# Mutating a minibinder against a NifU family protein

The target is a NifU family SUF system FeS assembly protein from the Terrabacteria group.

Target sequence: MSELDELYQQIILDAARERHGEGELAPVEAGAGAAGAGAQSGPCGESTQVNPMCGDEVTLEVRLSPDGEKIAELAWQGQGCSISQASISIMNDLVAGQSIEHLATLYSYFREMMDSRGAELPEAAADALEDAAAFHGVARFPMRIKCALLGWMAVREATDEALRHLGTSDGQESGSAEDTSQNTKETPEQ

Starting binder sequence: RLSDEEVEARFAERADLFRRYAAGELGSEEVAEAREEIALFFLINPPEDASPEELAVIDREIDGAAPEEEWRRVIRRLVDAYLAVFDRRRRLR

Predicted structure:
Amino acid sequence: MSELDELYQQIILDAARERHGEGELAPVEAGAGAAGAGAQSGPCGESTQVNPMCGDEVTLEVRLSPDGEKIAELAWQGQGCSISQASISIMNDLVAGQSIEHLATLYSYFREMMDSRGAELPEAAADALEDAAAFHGVARFPMRIKCALLGWMAVREATDEALRHLGTSDGQESGSAEDTSQNTKETPEQ
Amino acid sequence: RLSDEEVEARFAERADLFRRYAAGELGSEEVAEAREEIALFFLINPPEDASPEELAVIDREIDGAAPEEEWRRVIRRLVDAYLAVFDRRRRLR
């Protein structure tokens, strides 16, 4: 047993108790919409994730920055075992206010840690994950890997939904207009 | 964020709980709470030499469902190892 092992339990218990980010998004005000700016506050997304094996549950909401580059605000509500609740709480601290690219990087490291089945973390992953590295031992428990991933799956799904609300579809009127010119019939002279 | 004093206090509190559990000194409600805390500690910090069978018992106890005979066997080994490390650290101070 190392001192780090004993600190990991404390990190997890404190995060589960403190429930960082628990709550609701701040209201997007009628004032902002009334100014005619419509999407200036940034798009929102929501996800509810449930682990049917243990009944862990989270509903998580994100608000992106107006350009869709950052998670401007994150809020969640949930219940479940200490593993899922601590993981959501720690994930909140790592990704709130950060770029979507940063979220993708952290998720990649966290997922690699879970897939490693408890193998020692590379230094880069441990540094990036910070308190989330406390979950490295959980990867040795296949049934608990989903508990540790619950919040990460929720934030990714909520972020993907928020991105779909950016309203970028009309800017892509690209190739459809060219299909008629590309469909010149091959006339077999044959 | 955790001071050395906070870490040491948590170690001592945990070791006391584990020791009283092993000695049969806990009432029935305290036993249930101790089983939960012990199971969580070893879920987060599984020993390298823990077998898949031992890990399954720990995981099952997180839901309060480990059979008593299996739980006692696994916990005797793991708790004794933990307490030996804790007692060694205190002697070195």

The site on the target includes its acidic N-terminal loop, which also carries L4, L7, Y8 and Q9, and the following helix, with I12, L13 and R17. It continues across target C81, S82 and I83 to R140, F141 and R144.

The binder is a 93-residue helical miniprotein that meets this surface mainly through helix 2, helix 3 and the loop between them. All structures and binding outcomes here are computed, not measured. Each mutant is made from, and compared with, the best design so far, called the incumbent. Mutations are always in the binder.

Mutant 1. L40I/L43M changes helix 2, where L40 rests on target L13, S82 and I83, and L43 on target I83, F141 and R144. The mutant is predicted to bind better and becomes the incumbent. I40 trades target I83 for I12, while M43 keeps the leucine's partners. Flexible methionine may fit that patch more comfortably, but either mutation could be responsible.

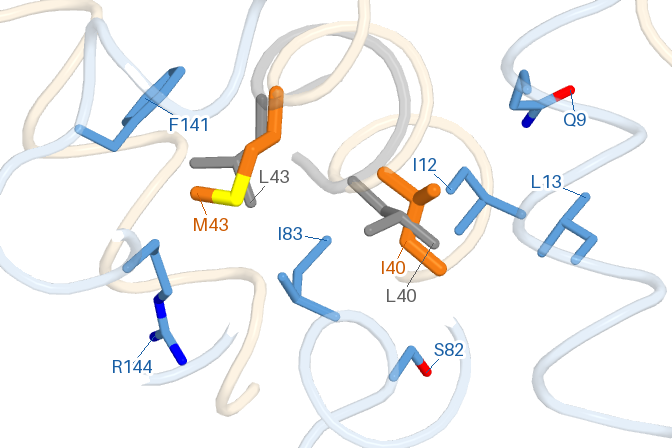
L40I/L43M beside target I12, L13, I83, F141 and R144, with old side chains gray, new ones orange and target residues blue. Dashes in these pictures mark polar contacts in a single prediction; only those that persist from model to model count as bonds in the text.

Mutant 2. M43Q/F86T replaces the methionine lying against target I83, F141 and R144, and a helix 4 phenylalanine that grazes target E6. The predicted effect is strongly negative, and the pair is dropped. No reliable bound arrangement emerges, though a polar amide plausibly suits this largely nonpolar patch poorly.

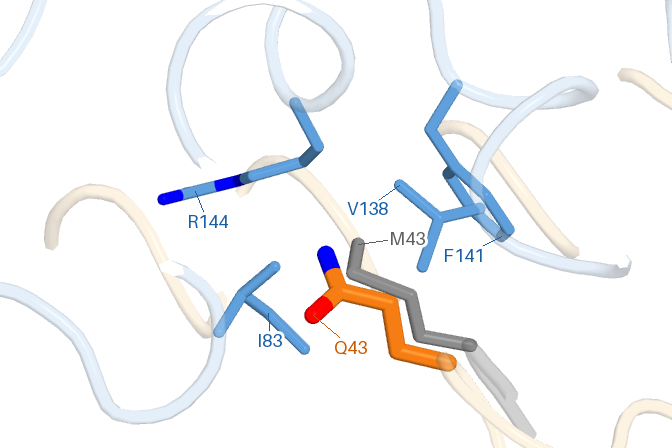
M43Q laid onto the incumbent's pose, near target I83, V138, F141 and R144.

Mutant 3. M43A/N45V alters the same methionine and loop residue N45, which touches target M1 and hydrogen-bonds to the backbone of target D5. It comes out far behind in the prediction. The binder cannot be placed with confidence. Alanine would leave space unfilled and valine's side chain cannot hydrogen-bond, so both may contribute.

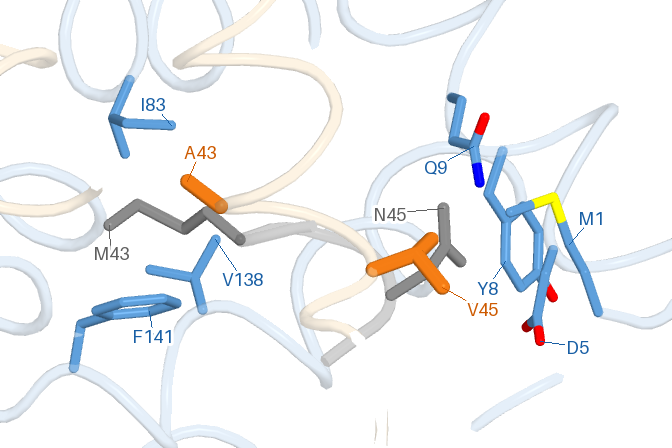
M43A/N45V with target M1, D5, Y8, I83 and F141.

Mutant 4. M43E/R93H puts an acid in methionine's place against target I83, F141 and R144, and replaces the terminal arginine paired with target E3. This is predicted to weaken binding, so the incumbent stays. E43 still touches target I83 and F141 but loses R144, and H93 has no steady contact. Burying a charge or losing the salt bridge could explain the cost.

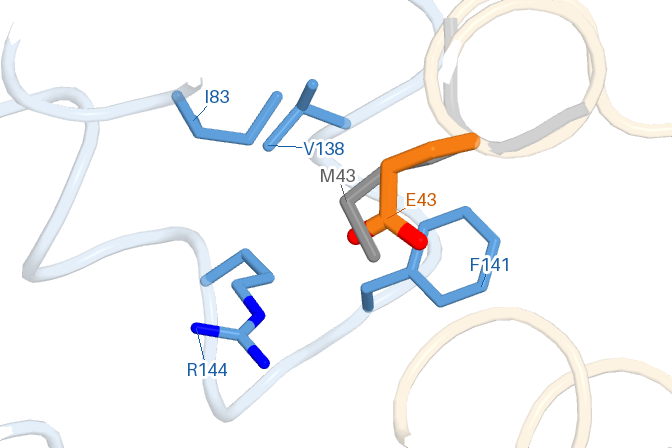
M43E among target I83, V138, F141 and R144.

Mutant 5. In R14E/I44V/L92A, helix 1's R14 starts out bonded to target E6 and Q9, helix 2's I44 lies against target Y8 and I12, and helix 4's L92 has no lasting contact. The set is expected to help and is carried forward. V44 keeps the same partners, E14 touches target Q9, and binder V7 and F41 gain target L7. Binder E33 also pairs with target R17. Releasing target E6 may let its loop settle differently, although no mutation is isolated.

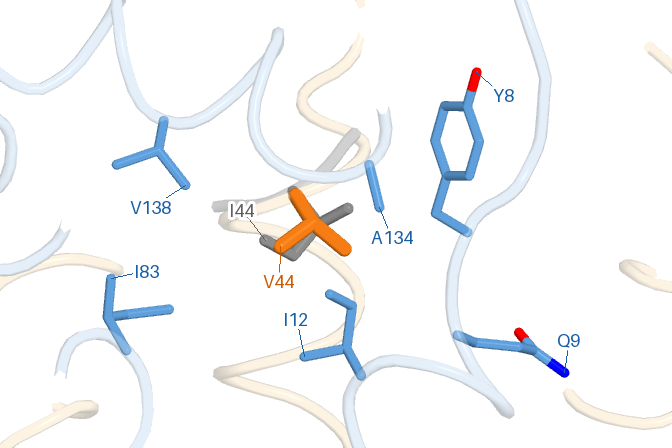
I44V with target Y8, Q9, I12 and I83.

Mutant 6. N45F/P46F/D63V changes two loop residues and a helix 3 acid. N45 now hydrogen-bonds to the backbone of target Y8, P46 sits against target G137, R140 and F141, and D63 pairs with target R144. The mutant is predicted to bind far worse and is discarded. With no dependable pose, crowding by the rings and loss of polar bonds remain only possibilities.

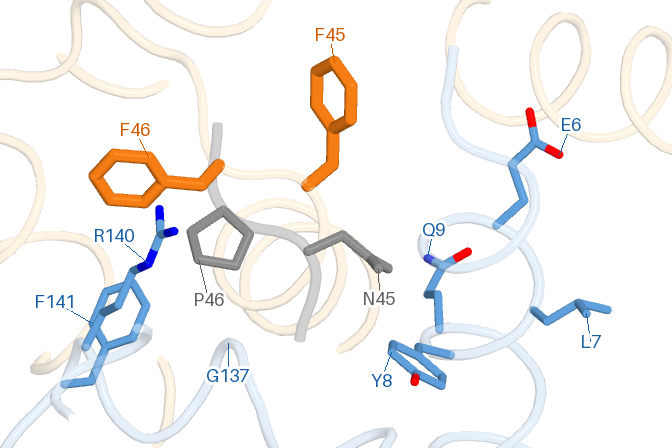
N45F/P46F near target L7, Y8, G137, R140 and F141.

Mutant 7. E37R/I75T reverses the charge of a helix 2 residue touching target L13 and changes a helix 4 residue with no steady contact. It comes out ahead in the prediction and takes over as incumbent. R37 still lies on target L13 and hydrogen-bonds to target Q9 through both side chain and backbone. These bonds may outweigh repulsion from nearby target R17.

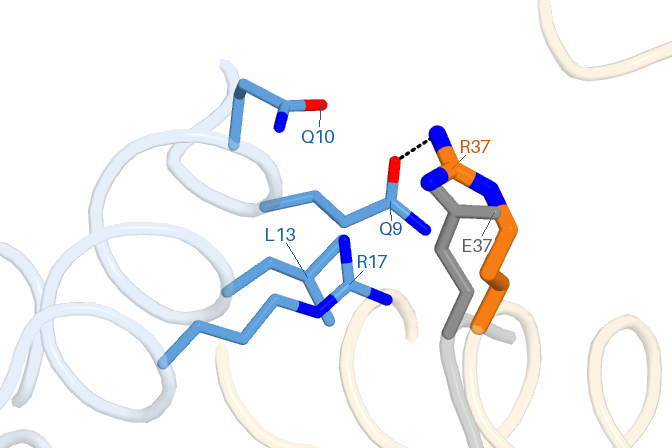
E37R alongside target Q9, Q10, L13 and R17.

Mutant 8. E14R/N45Y replaces a glutamate that only brushes target Q9 and the asparagine that touches target L7 and bonds to the backbone of target Y8. The pair is expected to hurt greatly and is not kept. R14 hydrogen-bonds to target Q9, while Y45 leans on target L7 and Y8 without the backbone bond. Binder V7 and F11 lose target L7, suggesting a poorer hold on that loop.

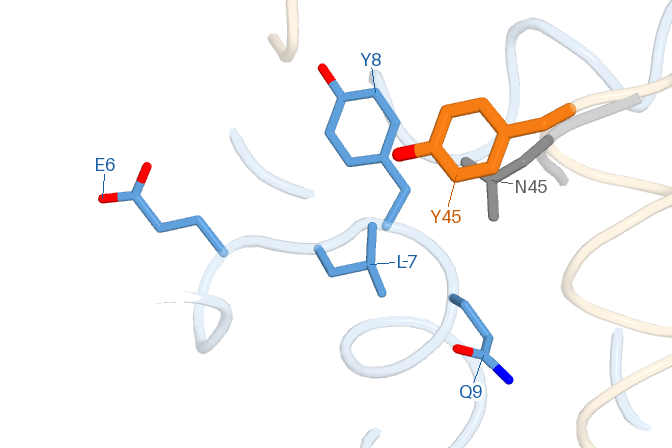
N45Y beside target E6, L7, Y8 and Q9.

Mutant 9. R1N/E14H/F42V changes residues with only glancing contacts: terminal R1 with target D5 and E6, E14 with target Q9, and helix 2's F42 with target F141. Binding is predicted to weaken sharply, and the incumbent stands. H14 reaches target E6 and Q9, while N1 and V42 make no steady contact. Binder V7, F11 and F41 all lose target L7, so the cost may be indirect.

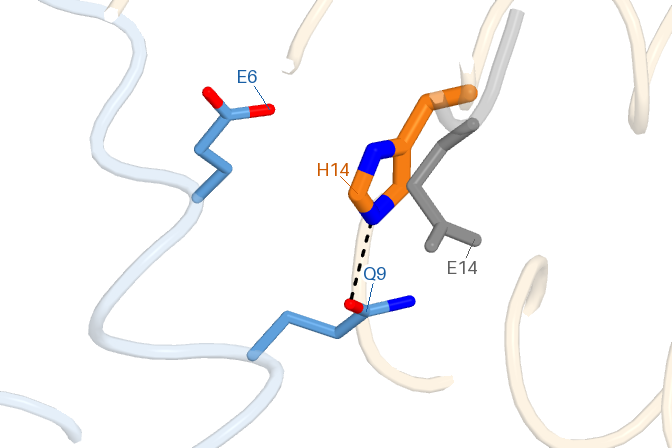
E14H with target E6 and Q9.

Mutant 10. R37K/R88W swaps the arginine engaging target Q9 and L13, plus a helix 4 arginine with no regular partner. It falls far behind in the prediction. K37 retains only its backbone bond to target Q9, and packing on target L7 is again lost. Lysine preserves the charge, so arginine's reach and hydrogen-bonding geometry may be what matters, though W88 could contribute.

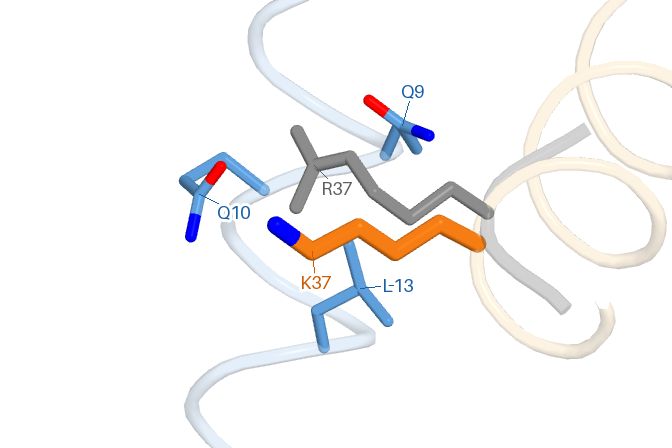
R37K near target Q9, Q10 and L13.

Mutant 11. P47I/L55K changes a loop proline whose backbone bonds to target R140 and a helix 3 leucine resting on target F141. The predicted effect is positive, and both mutations are kept. I47 reaches target E3 and L4, and the backbone of binder E48 bonds to target E3. K55 keeps target F141 and adds a hydrogen bond to the backbone of target R140. Lysine probably suits this spot because its hydrocarbon stem can pack while its tip bonds, but the loop change may matter as much.

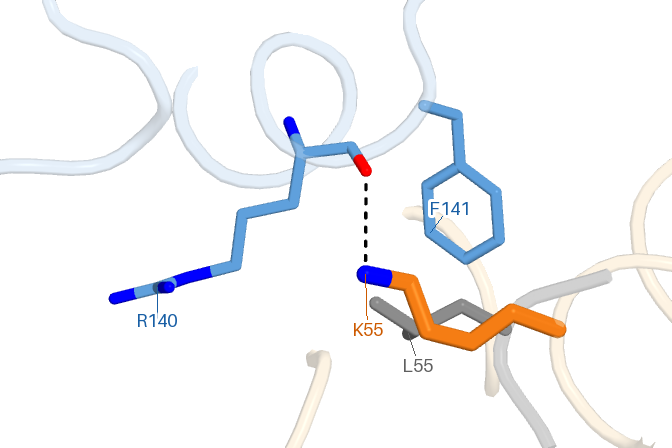
L55K beside target R140 and F141.

Mutant 12. R10M/D59I replaces a helix 1 arginine bonded to the backbone of target L7 and a helix 3 aspartate salt-bridged to target R144. Predicted binding is much worse, so neither is retained. The binder shifts, with M10 on target E6 and Q10 and I59 on target F141. Nonpolar contacts apparently cannot replace the polar bonds that helped position it.

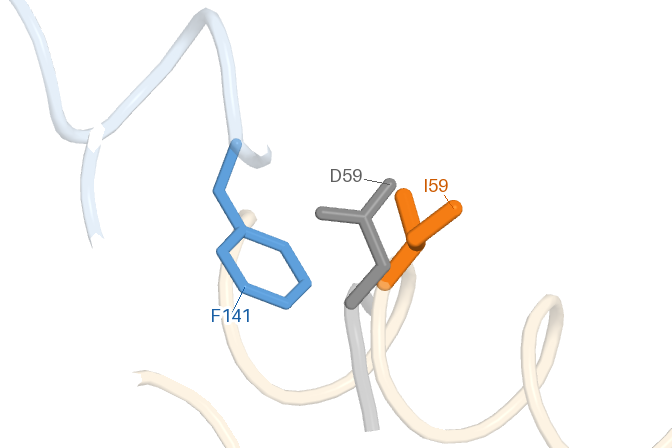
D59I near target F141, with the old binder laid onto the new pose.

Mutant 13. E14R/M43L/N45Y alters the light contact with target Q9, the packing on target I83, F141 and R144, and the bond to target Y8's backbone. This set is expected to hurt severely and is dropped. In a shifted pose, R14 pairs with target E6, L43 exchanges target R144 for V138, and Y45 moves to target M1. E14R/N45Y already fares badly in mutant 8, so leucine cannot be singled out.

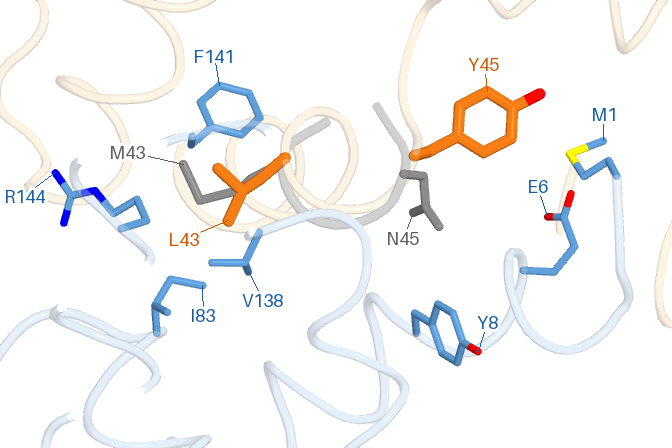
M43L/N45Y with target M1, Y8, I83, V138, F141 and R144.

Mutant 14. M43Q/D49N/I62W changes the methionine on target I83, F141 and R144, a loop aspartate skimming target E3, and a helix 3 isoleucine against target C81 and R144. The prediction puts it far behind the incumbent. No trustworthy pose results. Glutamine is again suspect, as is bulky tryptophan, and the contacts do not explain why both glutamine mutants suffer more than the glutamate one.

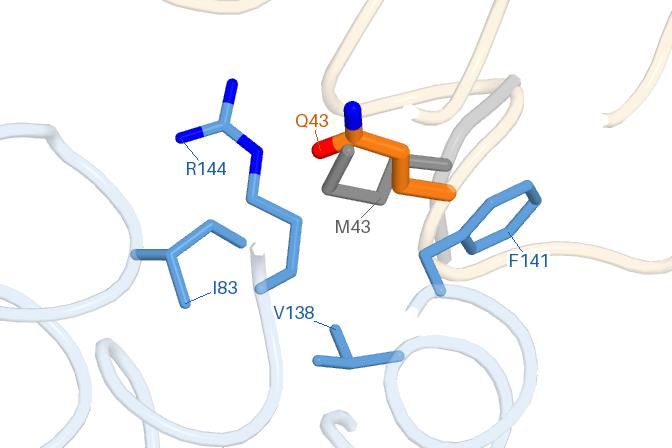
M43Q among target I83, V138, F141 and R144.

Mutant 15. E14F/D63Y puts aromatic rings in place of two acids, one brushing target Q9 and the other paired with target R144. It is predicted to bind worse and is set aside. F14 touches target L7 and Q9, while Y63 spreads over target C54, D56, C81 and R144, hydrogen-bonding to D56. The added contact perhaps fails to repay the salt bridges lost here and between binder E36 and target R17.

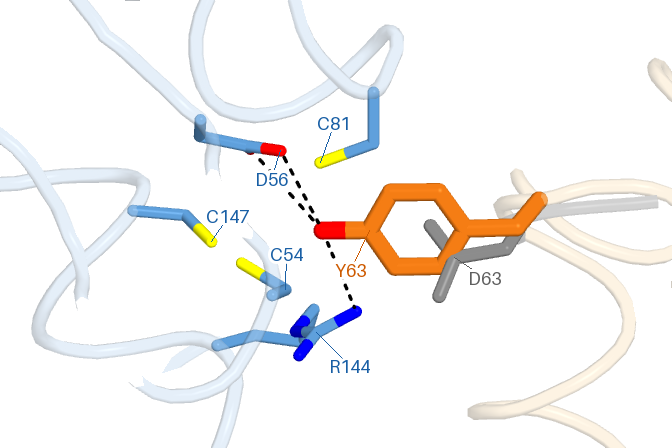
D63Y with target C54, D56, C81 and R144.

Mutant 16. E14S/I47P/D59E changes the glutamate near target Q9, the isoleucine on target E3 and L4, and the aspartate paired with target R144. The predicted effect is large and negative, leaving the incumbent in place. The binder's placement is uncertain, so the cause is unclear. Proline may forfeit the loop packing, and the longer acid may misalign the salt bridge.

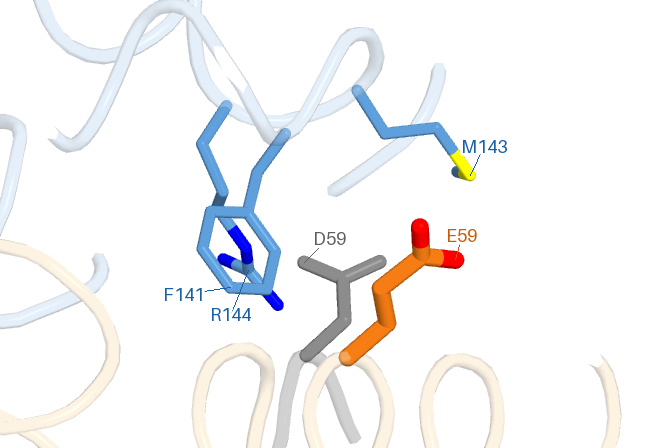
D59E laid onto the incumbent's pose, near target F141, M143 and R144.

The best design overall is mutant 11, which is predicted to bind far better than the start and has a confidently modelled interface. It carries R14E/E37R/L40I/L43M/I44V/P47I/L55K/I75T/L92A.

Final binder sequence: RLSDEEVEARFAEEADLFRRYAAGELGSEEVAEARERIAIFFMVNPIEDASPEEKAVIDREIDGAAPEEEWRRVTRRLVDAYLAVFDRRRRAR

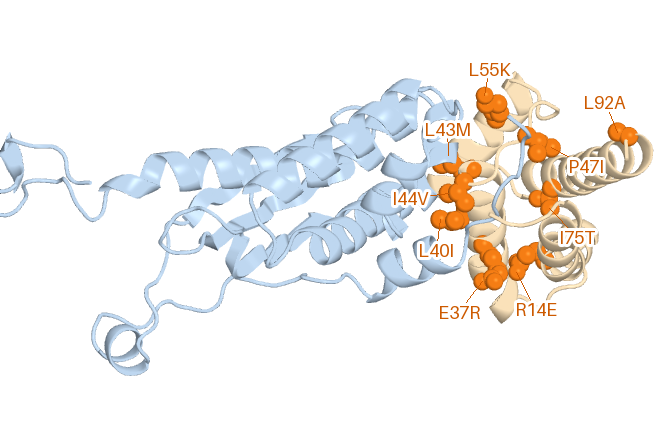
The final complex, with the target pale blue, the binder pale orange and side chains that differ from the start as orange spheres.

Because mutations always come in groups, this target's preferences at single positions are inferences. The predictions favor a nonpolar center on the binder: I40 against target I12 and L13, V44 against target Y8, and flexible M43 against target I83, F141 and R144. Around it they favor specific polar partners, with R37 bonding to target Q9, N45 and K55 to the backbones of target Y8 and R140, D59 and D63 to target R144, and E33 and E36 to target R17. They also favor covering target L4 and L7 with nonpolar binder residues such as V7, F41 and I47, while keeping glutamate at binder position 14.

The predictions argue against small or polar residues at binder position 43, aromatic or nonpolar ones at 45, and removing the acids facing target R144. Even the charge-preserving R37K and D59E deserve caution, and added contact is not expected to help when it costs well-placed polar bonds.